# Designing an antibody Fv against PerR

The binder covers a largely polar surface of the peroxide-responsive repressor PerR from Eubacteriales. Helices and neighbouring loops present arginine and lysine side chains, small hydroxyl groups, and an exposed leucine and tyrosine. Every structure and binding outcome described here is computed, not measured.

Target sequence: MNYSQQRNCIMNIVVSNPVHPTAEQVYDIARRSYPKISLGTVYRNLNQLAEHGILKKICSSYGSVRFDGRTDPHFHMICSCCEKVFDVELGEMMCLNDKIRTKYDFDVTEYEISIKGICSECRDKQGKSESA

Starting Fv: VH: EVQLQESGPSLVKPSQTLSLTCSVTGDSITSQEWSWIRKFPGNKLEYMGYIDIDGDTNYHPSLKSRISITRDTSKNQYYLQLNSVTTEDTATYYCASDAPYVWGAGTTVTVSS VL: DIVLTQSPATLSVTPGDSVSLSCRASQSVDKMLHWYQQKSHESPRLLIKYASTRLSGIPSRFSGSGSGTDFTLSINSVETEDFGMYFCQQEVTDPFTFGGGTKLEIK

Structure prediction before any mutation:
Amino acid sequence: MNYSQQRNCIMNIVVSNPVHPTAEQVYDIARRSYPKISLGTVYRNLNQLAEHGILKKICSSYGSVRFDGRTDPHFHMICSCCEKVFDVELGEMMCLNDKIRTKYDFDVTEYEISIKGICSECRDKQGKSESA
Amino acid sequence: EVQLQESGPSLVKPSQTLSLTCSVTGDSITSQEWSWIRKFPGNKLEYMGYIDIDGDTNYHPSLKSRISITRDTSKNQYYLQLNSVTTEDTATYYCASDAPYVWGAGTTVTVSS
Amino acid sequence: DIVLTQSPATLSVTPGDSVSLSCRASQSVDKMLHWYQQKSHESPRLLIKYASTRLSGIPSRFSGSGSGTDFTLSINSVETEDFGMYFCQQEVTDPFTFGGGTKLEIK
Repeated sequence: MNYSQQRNCIMNIVVSNPVHPTAEQVYDIARRSYPKISLGTVYRNLNQLAEHGILKKICSSYGSVRFDGRTDPHFHMICSCCEKVFDVELGEMMCLNDKIRTKYDFDVTEYEISIKGICSECRDKQGKSESA
Repeated sequence: EVQLQESGPSLVKPSQTLSLTCSVTGDSITSQEWSWIRKFPGNKLEYMGYIDIDGDTNYHPSLKSRISITRDTSKNQYYLQLNSVTTEDTATYYCASDAPYVWGAGTTVTVSS
Repeated sequence: DIVLTQSPATLSVTPGDSVSLSCRASQSVDKMLHWYQQKSHESPRLLIKYASTRLSGIPSRFSGSGSGTDFTLSINSVETEDFGMYFCQQEVTDPFTFGGGTKLEIK
């Protein structure tokens, strides 16, 4: 992938931002440095970065696509109420690979896992407090 | 206000190179992305490629071996070269700004013996 | 490549009718879908960008909706100047692609 100042700016917005931004959120920040940049250009660069493994796309069944600067294996939980995305460390998924290989004689090459629930903030707003 | 105008030959023989120029006024050639799109007989549109503000290019995979998009900042122009044309390259060729929101008037190129 | 399928291919209407034009993508394009109008002997004109954002100067009778794979261009009370070709275009993945078009013609 050739160096591009514009693409590098877009990449750094994602990598330095822990909230897994949408293309629109990246665009709002990128236009401070590139006032004439279009959302289309931002989306194209984000997709190119994802295709080259520099970023990861986070797809949901009904939410906007988000981008993750972290490319090591991990998963996401999506709050069905507020749509915030949380990282999940899945060391326990290593056991699943071994179990599938043993039981089904099948080599796992990838997972597609969707974890949906209600985050603690949304649960507390609904009166589902964990107070003791 | 950005304006784009295509220029070049209207007739090209098979196996030759098609060369088109897009002249841009109202904006700098380095301030945004610039595209080439073509419309075939029968109303099919094909996005051929673009040149970005850093001068890097992106091409339709089917054209990648024979297309070149370049620019000249001193003339505020960008160019299309399409090598080894066939009658299937007969189309109206448009230059366009950014994704593309403003289109030139188009130039019809016929590839025929 | 992402295939955009527009339907119907031809839509015959009387001025004053309200119509909906469909664009379906072979895979999600999020909201990165644009609508163009092209009248005879003219270049395409962008009407709606990013699924639903109408460009300045485009009459309010035009509106867009949808995300993901299913998109609609609506024209409320078609006027005589609206007849022509309508194309959708995705801008999410290279190569960018266009739909085959819908011809809006007078009945």

Binder residues are marked HC for the heavy chain or LC for the light chain, and unmarked residues belong to the target. Numbering is sequential along each chain and follows no antibody scheme. Each trial is built on and compared with the reference, the best design so far.

## The light-chain edge and the heavy-chain loops

What happens when LC Y50R puts arginine into CDR-L2? Computed binding goes down. In the starting design, LC Tyr50 rests against target Leu39 and hydrogen-bonds to the backbone of Leu39 and Gly40. The variant cannot be placed reliably, so its contacts are unknown, but a flexible, charged chain is plausibly a poor replacement for a ring lying on leucine.

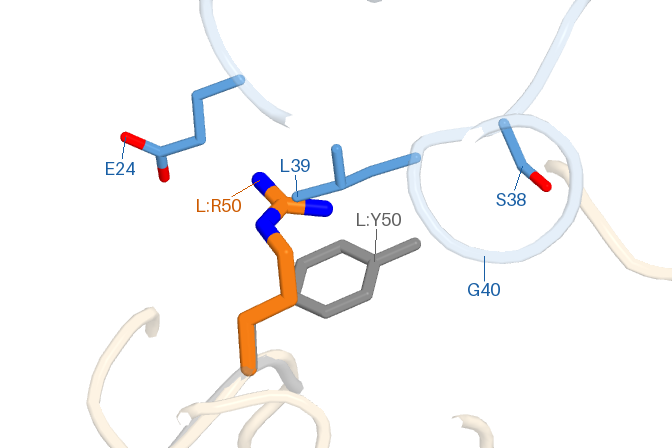
LC Y50R is shown with the old side chain in gray, the new one in orange, and target Glu24, Ser38, Leu39 and Gly40 in blue. Dashes in these pictures mark polar contacts in a single prediction; only those that persist from model to model count as bonds in the text.

Does a longer acid in CDR-H3, HC D98E, make a difference? Computed binding stays about level, and the reference stands. Glutamate keeps the aspartate's hydrogen bond to target Ser38, adds one to Thr41 and forms a salt bridge with Arg44. Elsewhere, LC Thr93 gains a hydrogen bond to Glu51. The contacts do not explain why these additions bring no benefit.

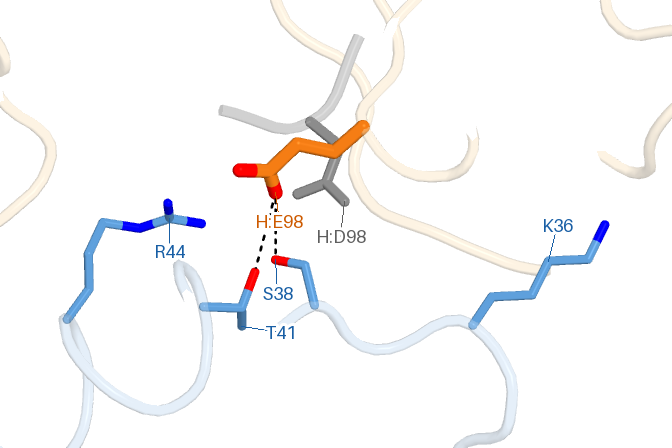
HC D98E appears with target Lys36, Ser38, Thr41 and Arg44.

What does HC S31E, a new negative charge in CDR-H1, do? It leaves computed binding much the same and is not kept. HC Ser31 only grazes target Lys36, whereas glutamate forms a salt bridge with it. Such a pair may gain little because both charges are already well served by water.

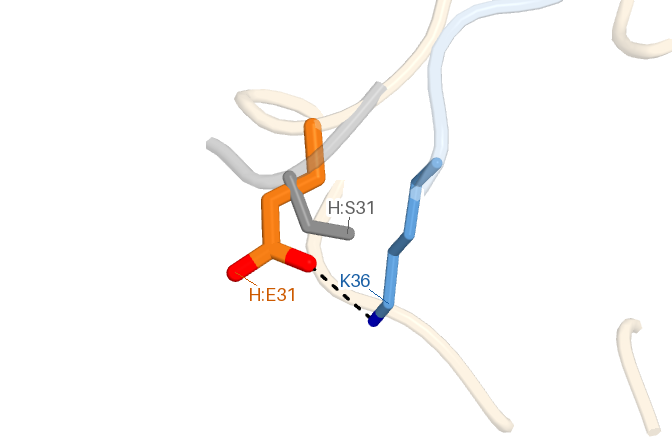
HC S31E is drawn beside target Lys36.

How does CDR-L1 respond to LC D30I? Computed binding falls. LC Asp30 lies against target Tyr43 and hydrogen-bonds to it, while the isoleucine variant yields no dependable model of the complex. An isoleucine side chain cannot form that bond, which suggests that polarity matters here.

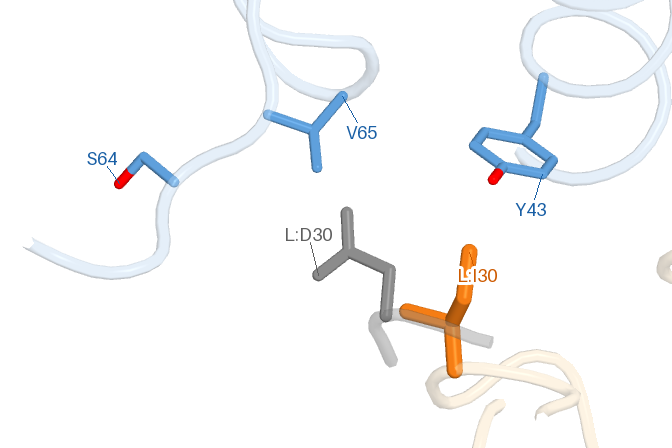
LC D30I is shown with target Tyr43, Ser64 and Val65.

What if all three light-chain loops change, in LC D30I + LC Y50F + LC F96L? Computed binding goes down, and the variant's position on the target is uncertain. The substitutions remove the acid facing target Tyr43, the hydroxyl of the ring beside Leu39, and the CDR-L3 ring that leans on Arg44. LC D30I is unfavorable alone and could account for the drop, so the other two cannot be judged.

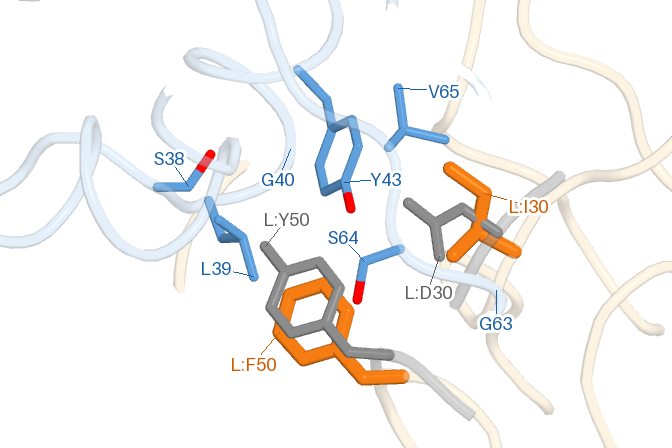
LC D30I and LC Y50F appear with target residues including Leu39, Gly40 and Tyr43.

How does HC D56S + LC D30M + LC Y50Q fare? Computed binding drops, with no trustworthy structure to inspect. In the reference, HC Asp56 of CDR-H2 only skims target Asn2, Tyr3, Ser4 and Arg7, while the two light-chain residues engage Tyr43, Leu39 and Gly40. The light-chain substitutions therefore seem the likelier cause, though none of the three is isolated.

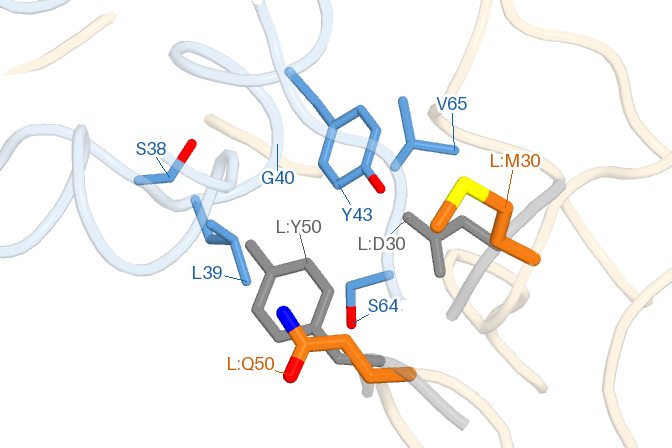
LC D30M and LC Y50Q are drawn with target residues including Leu39, Gly40 and Tyr43.

What comes of an aromatic ring in CDR-H3, through HC D98Y? Computed binding is essentially unchanged, so aspartate stays. A hydrogen bond to target Ser38 gives way to one with Arg44. HC Tyr50 also gains a hydrogen bond to Arg44, while LC Phe96 loses its packing there. These exchanges may cancel, and the position does not appear to require a charge.

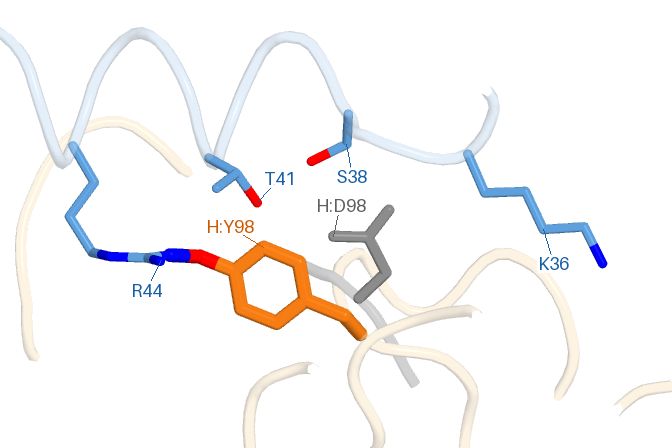
HC D98Y is shown among target Lys36, Ser38, Thr41 and Arg44.

And a polar ring in CDR-L1, with LC D30H? Computed binding goes down. No reliable arrangement emerges to show whether the contact with target Tyr43 survives. Histidine can form hydrogen bonds, so polarity alone seems insufficient. Taken with the isoleucine result, this points to aspartate's small size, its negative charge or both.

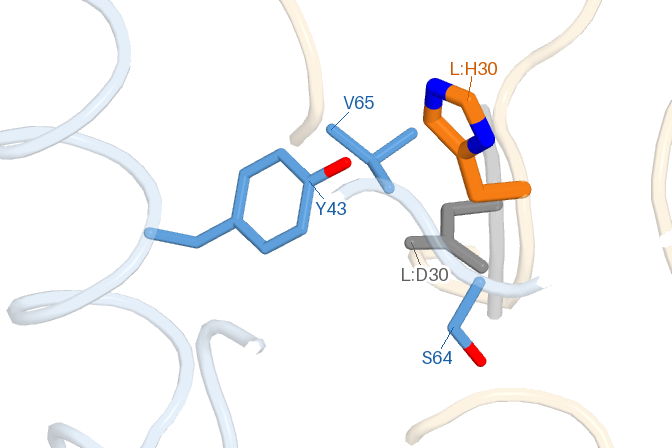
LC D30H is laid onto the earlier design's pose, with target Tyr43, Ser64 and Val65.

## The target's N-terminal region and central helix

What is the effect of HC S31M + HC D54N? Computed binding declines, and the complex cannot be modelled with confidence. HC Ser31 has little hold on target Lys36, but HC Asp54 in CDR-H2 sits against Ser4 and hydrogen-bonds to it and to the backbone of Gln5. An acid suits the start of a helix, where backbone NH groups are exposed. Losing that charge may be the cost, although the methionine cannot be ruled out.

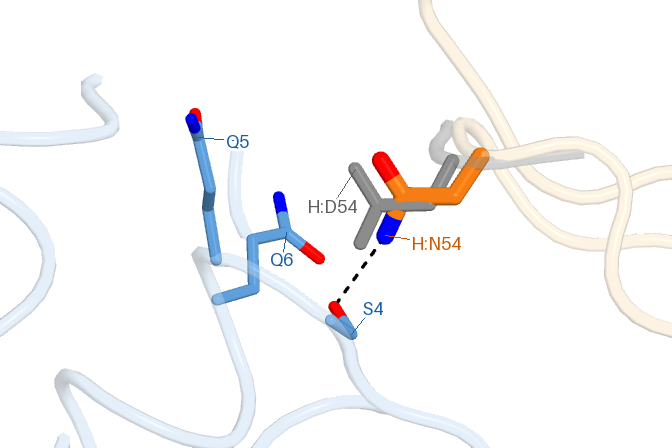
HC D54N appears beside target Ser4, Gln5 and Gln6.

Where does HC Y50L + LC T93R, in CDR-H2 and CDR-L3, lead? Computed binding holds about steady, and neither substitution is kept. Leucine still packs against target Arg44 but lacks the tyrosine's hydrogen bond to Gln48. Where LC Thr93 only brushes Asn47 and Glu51, arginine forms a salt bridge with Glu51 but also approaches the positive Lys57. LC Glu91 loses its salt bridge to Arg44, so gains and losses plausibly balance.

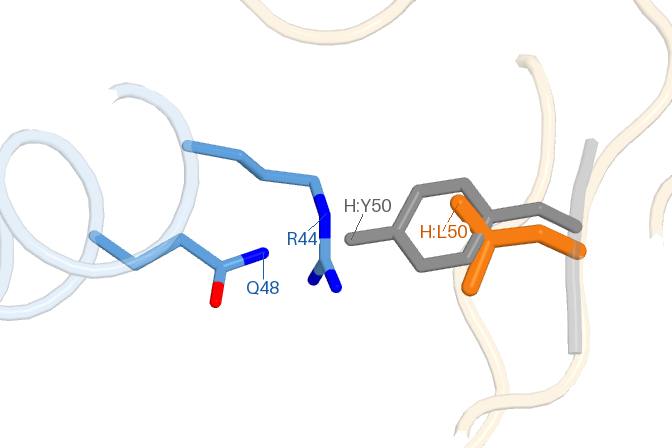
HC Y50L is drawn with target Arg44 and Gln48.

What follows from HC S31E + HC D56E + LC F96I? Computed binding goes up by a large margin, and this design becomes the reference. HC Glu31 pairs with target Lys36. HC Glu56, longer than the loosely engaged aspartate, packs against Asn2 and forms a salt bridge with Arg7. LC Ile96 lies on Arg44 as phenylalanine does.

Elsewhere, LC Asp94 gains a salt bridge to Arg44 and LC Thr93 a hydrogen bond to Glu51, while HC Tyr50 loses its packing on Arg44 and LC Tyr50 its bond to Gly40. The reach to Arg7 is an attractive explanation, since HC S31E alone is neutral, but the credit belongs to the combination.

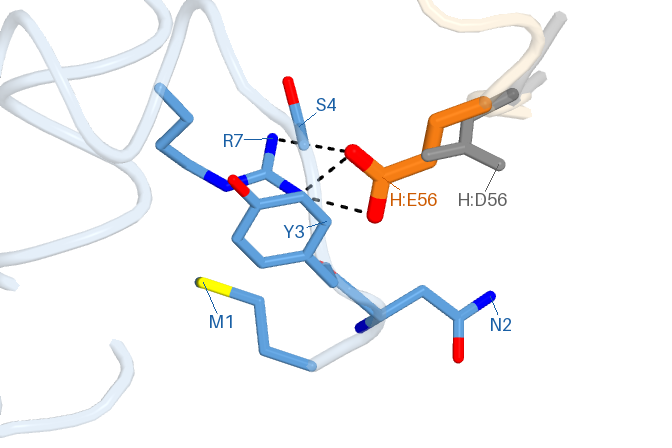
HC D56E is shown with target Met1, Asn2, Tyr3, Ser4 and Arg7.

Does a bulky ring in CDR-H1, HC E31W, alter the result? Computed binding hardly moves, and glutamate remains. Tryptophan trades the salt bridge with target Lys36 for packing against it, and HC Gln32 now packs there too. Lysine offers both a charged tip and a hydrocarbon stem, which may explain the tolerance.

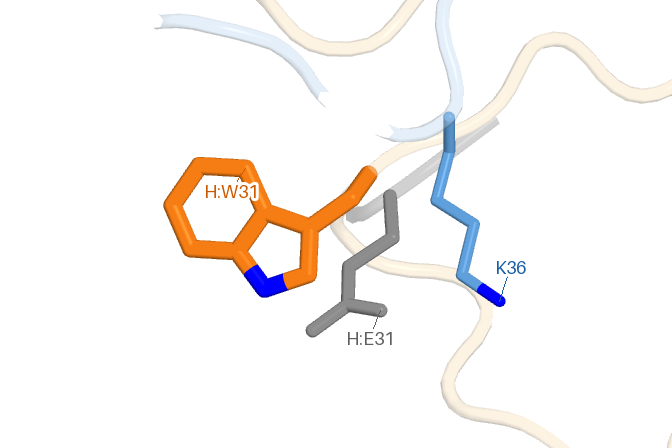
HC E31W appears next to target Lys36.

How does the design take HC E33P + LC D30P + LC Y50L? Computed binding goes down. HC Glu33 in CDR-H1 packs and hydrogen-bonds with target Thr41 and forms a salt bridge with Arg44, whereas proline scarcely reaches Thr41. LC Pro30 and LC Leu50 keep only glancing contact with Tyr43 and Leu39. Contacts from HC Asp54 to Gln5, LC Thr93 to Glu51 and LC Asp94 to Arg44 also disappear. The prolines may distort their loops as well as removing acids, but the effects cannot be separated.

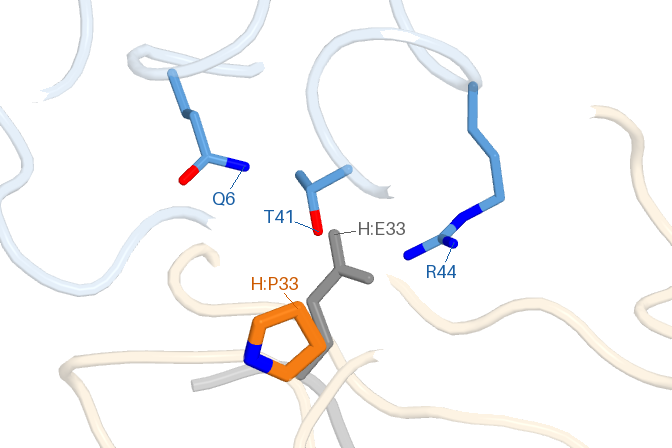
HC E33P is drawn with target Gln6, Thr41 and Arg44.

## The CDR3 loops and target Arg44

What happens when LC D94N turns a CDR-L3 acid into an amide? Computed binding goes up, making this the new reference. The salt bridge to target Arg44 fades to a light touch, and LC Thr93 loses its bond to Glu51. In return, HC Tyr50 and the backbone of LC Glu91 gain hydrogen bonds to Arg44. With other acids already around that arginine, this charge may be dispensable, and the benefit may come from the neighbours' rearrangement.

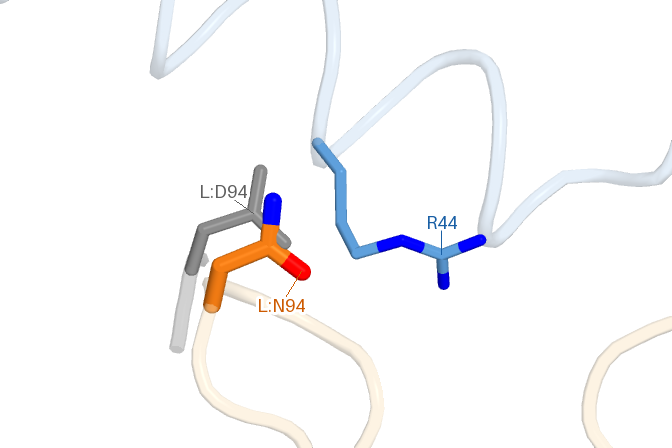
LC D94N is shown beside target Arg44.

What about an amide next door, LC T93N? Computed binding is about the same, so threonine stays. Threonine makes only marginal contact with target Arg44, Asn47 and Glu51, and asparagine is similarly loose against Arg44 and Asn47. Neither appears to contribute much.

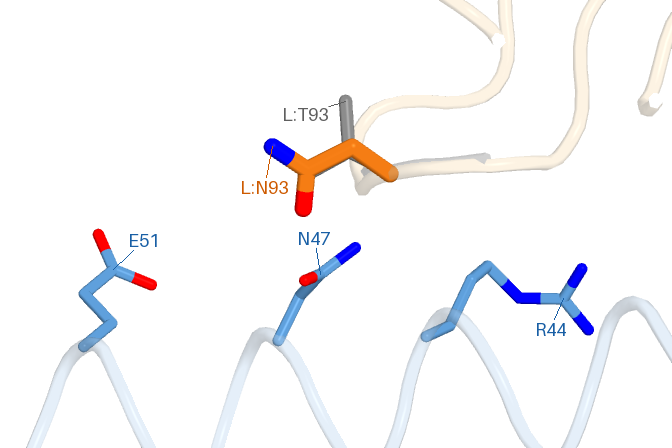
LC T93N appears with target Arg44, Asn47 and Glu51.

What results from changing both CDR3 loops, in HC A99N + LC E91D? Computed binding rises, and both substitutions enter the reference. HC Ala99 has no consistent target contact, while asparagine hydrogen-bonds to the backbone of Lys36. LC Asp91 gives up the glutamate's packing on Gly40 but keeps the salt bridge and backbone hydrogen bond to Arg44, and HC Tyr50 packs against Arg44 again. The new bond, a better fit around the arginine, or both could be responsible.

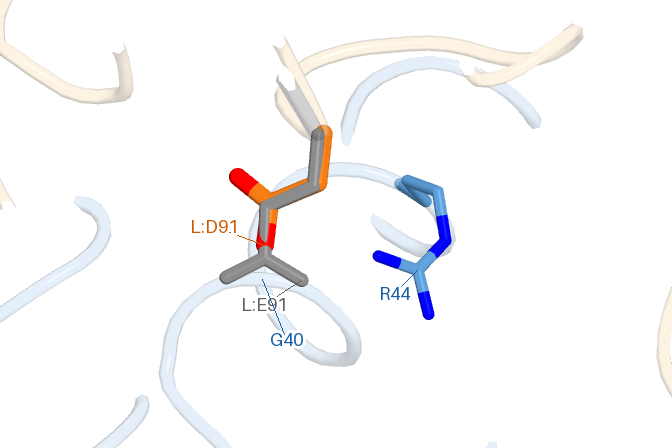
LC E91D is drawn with target Gly40 and Arg44.

Does restoring the acid with LC N94D matter in this setting? Computed binding shows no clear change, and asparagine is retained. LC Asn94 by now packs against target Arg44, and aspartate keeps that packing while adding a salt bridge. The extra charge again brings no advantage, and the earlier preference for asparagine seems to depend on its surroundings.

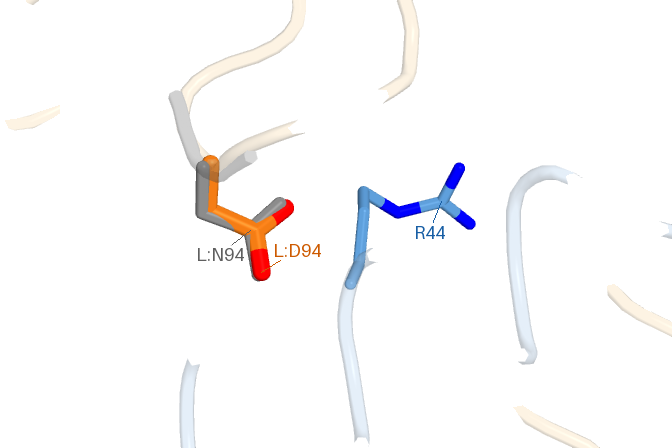
LC N94D is shown next to target Arg44.

## The whole interface

The best design carries HC S31E + HC D56E + HC A99N + LC E91D + LC D94N + LC F96I. Its computed binding is far above that of the start, and its interface is predicted with moderate confidence.

Final Fv: VH: EVQLQESGPSLVKPSQTLSLTCSVTGDSITEQEWSWIRKFPGNKLEYMGYIDIDGETNYHPSLKSRISITRDTSKNQYYLQLNSVTTEDTATYYCASDNPYVWGAGTTVTVSS VL: DIVLTQSPATLSVTPGDSVSLSCRASQSVDKMLHWYQQKSHESPRLLIKYASTRLSGIPSRFSGSGSGTDFTLSINSVETEDFGMYFCQQDVTNPITFGGGTKLEIK

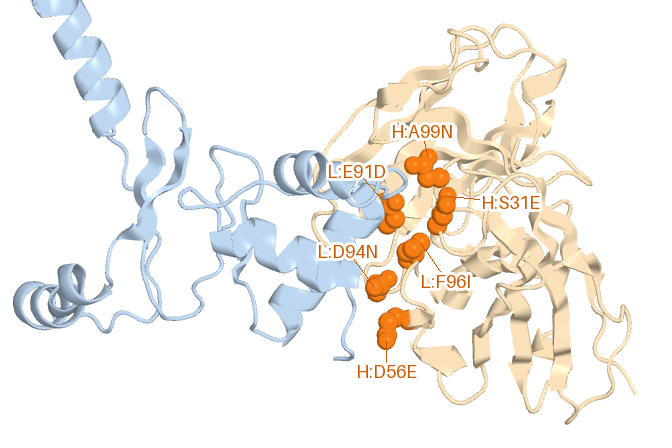
The final complex shows the target in pale blue and the binder in pale orange, with side chains that differ from the start as orange spheres.

The predictions favor surrounding target Arg44 with a mix of charge and packing: acids at HC Glu33 and LC Asp91, supported by HC Tyr50, LC Asn94 and LC Ile96. At target Leu39 and Tyr43, they favor the small acid LC Asp30 and the ring of LC Tyr50, alongside nonpolar LC Met32 and LC Val92. LC Lys31 adds a salt bridge to Glu24.

Near the target's N-terminus, the favored design has HC Asp54 bonding to Ser4 and the backbone that follows, with HC Ile53 against Gln6 and Tyr34. HC Asp27 and HC Asn99 hold Lys36 by charge and by its backbone, and HC Asp98 bonds to Ser38 and Thr41. HC Glu31 and HC Glu56 come from a favorable combination, although their salt bridges are not among the final model's main contacts.

HC positions 31 and 98 and LC position 93 tolerate varied side chains. The predictions argue against replacing LC Asp30 or putting arginine at LC position 50 and, less directly, against removing the acids at HC positions 33 and 54 or placing prolines in the contact loops. They give no reason to add a salt bridge for its own sake, since several new ones leave computed binding where it is.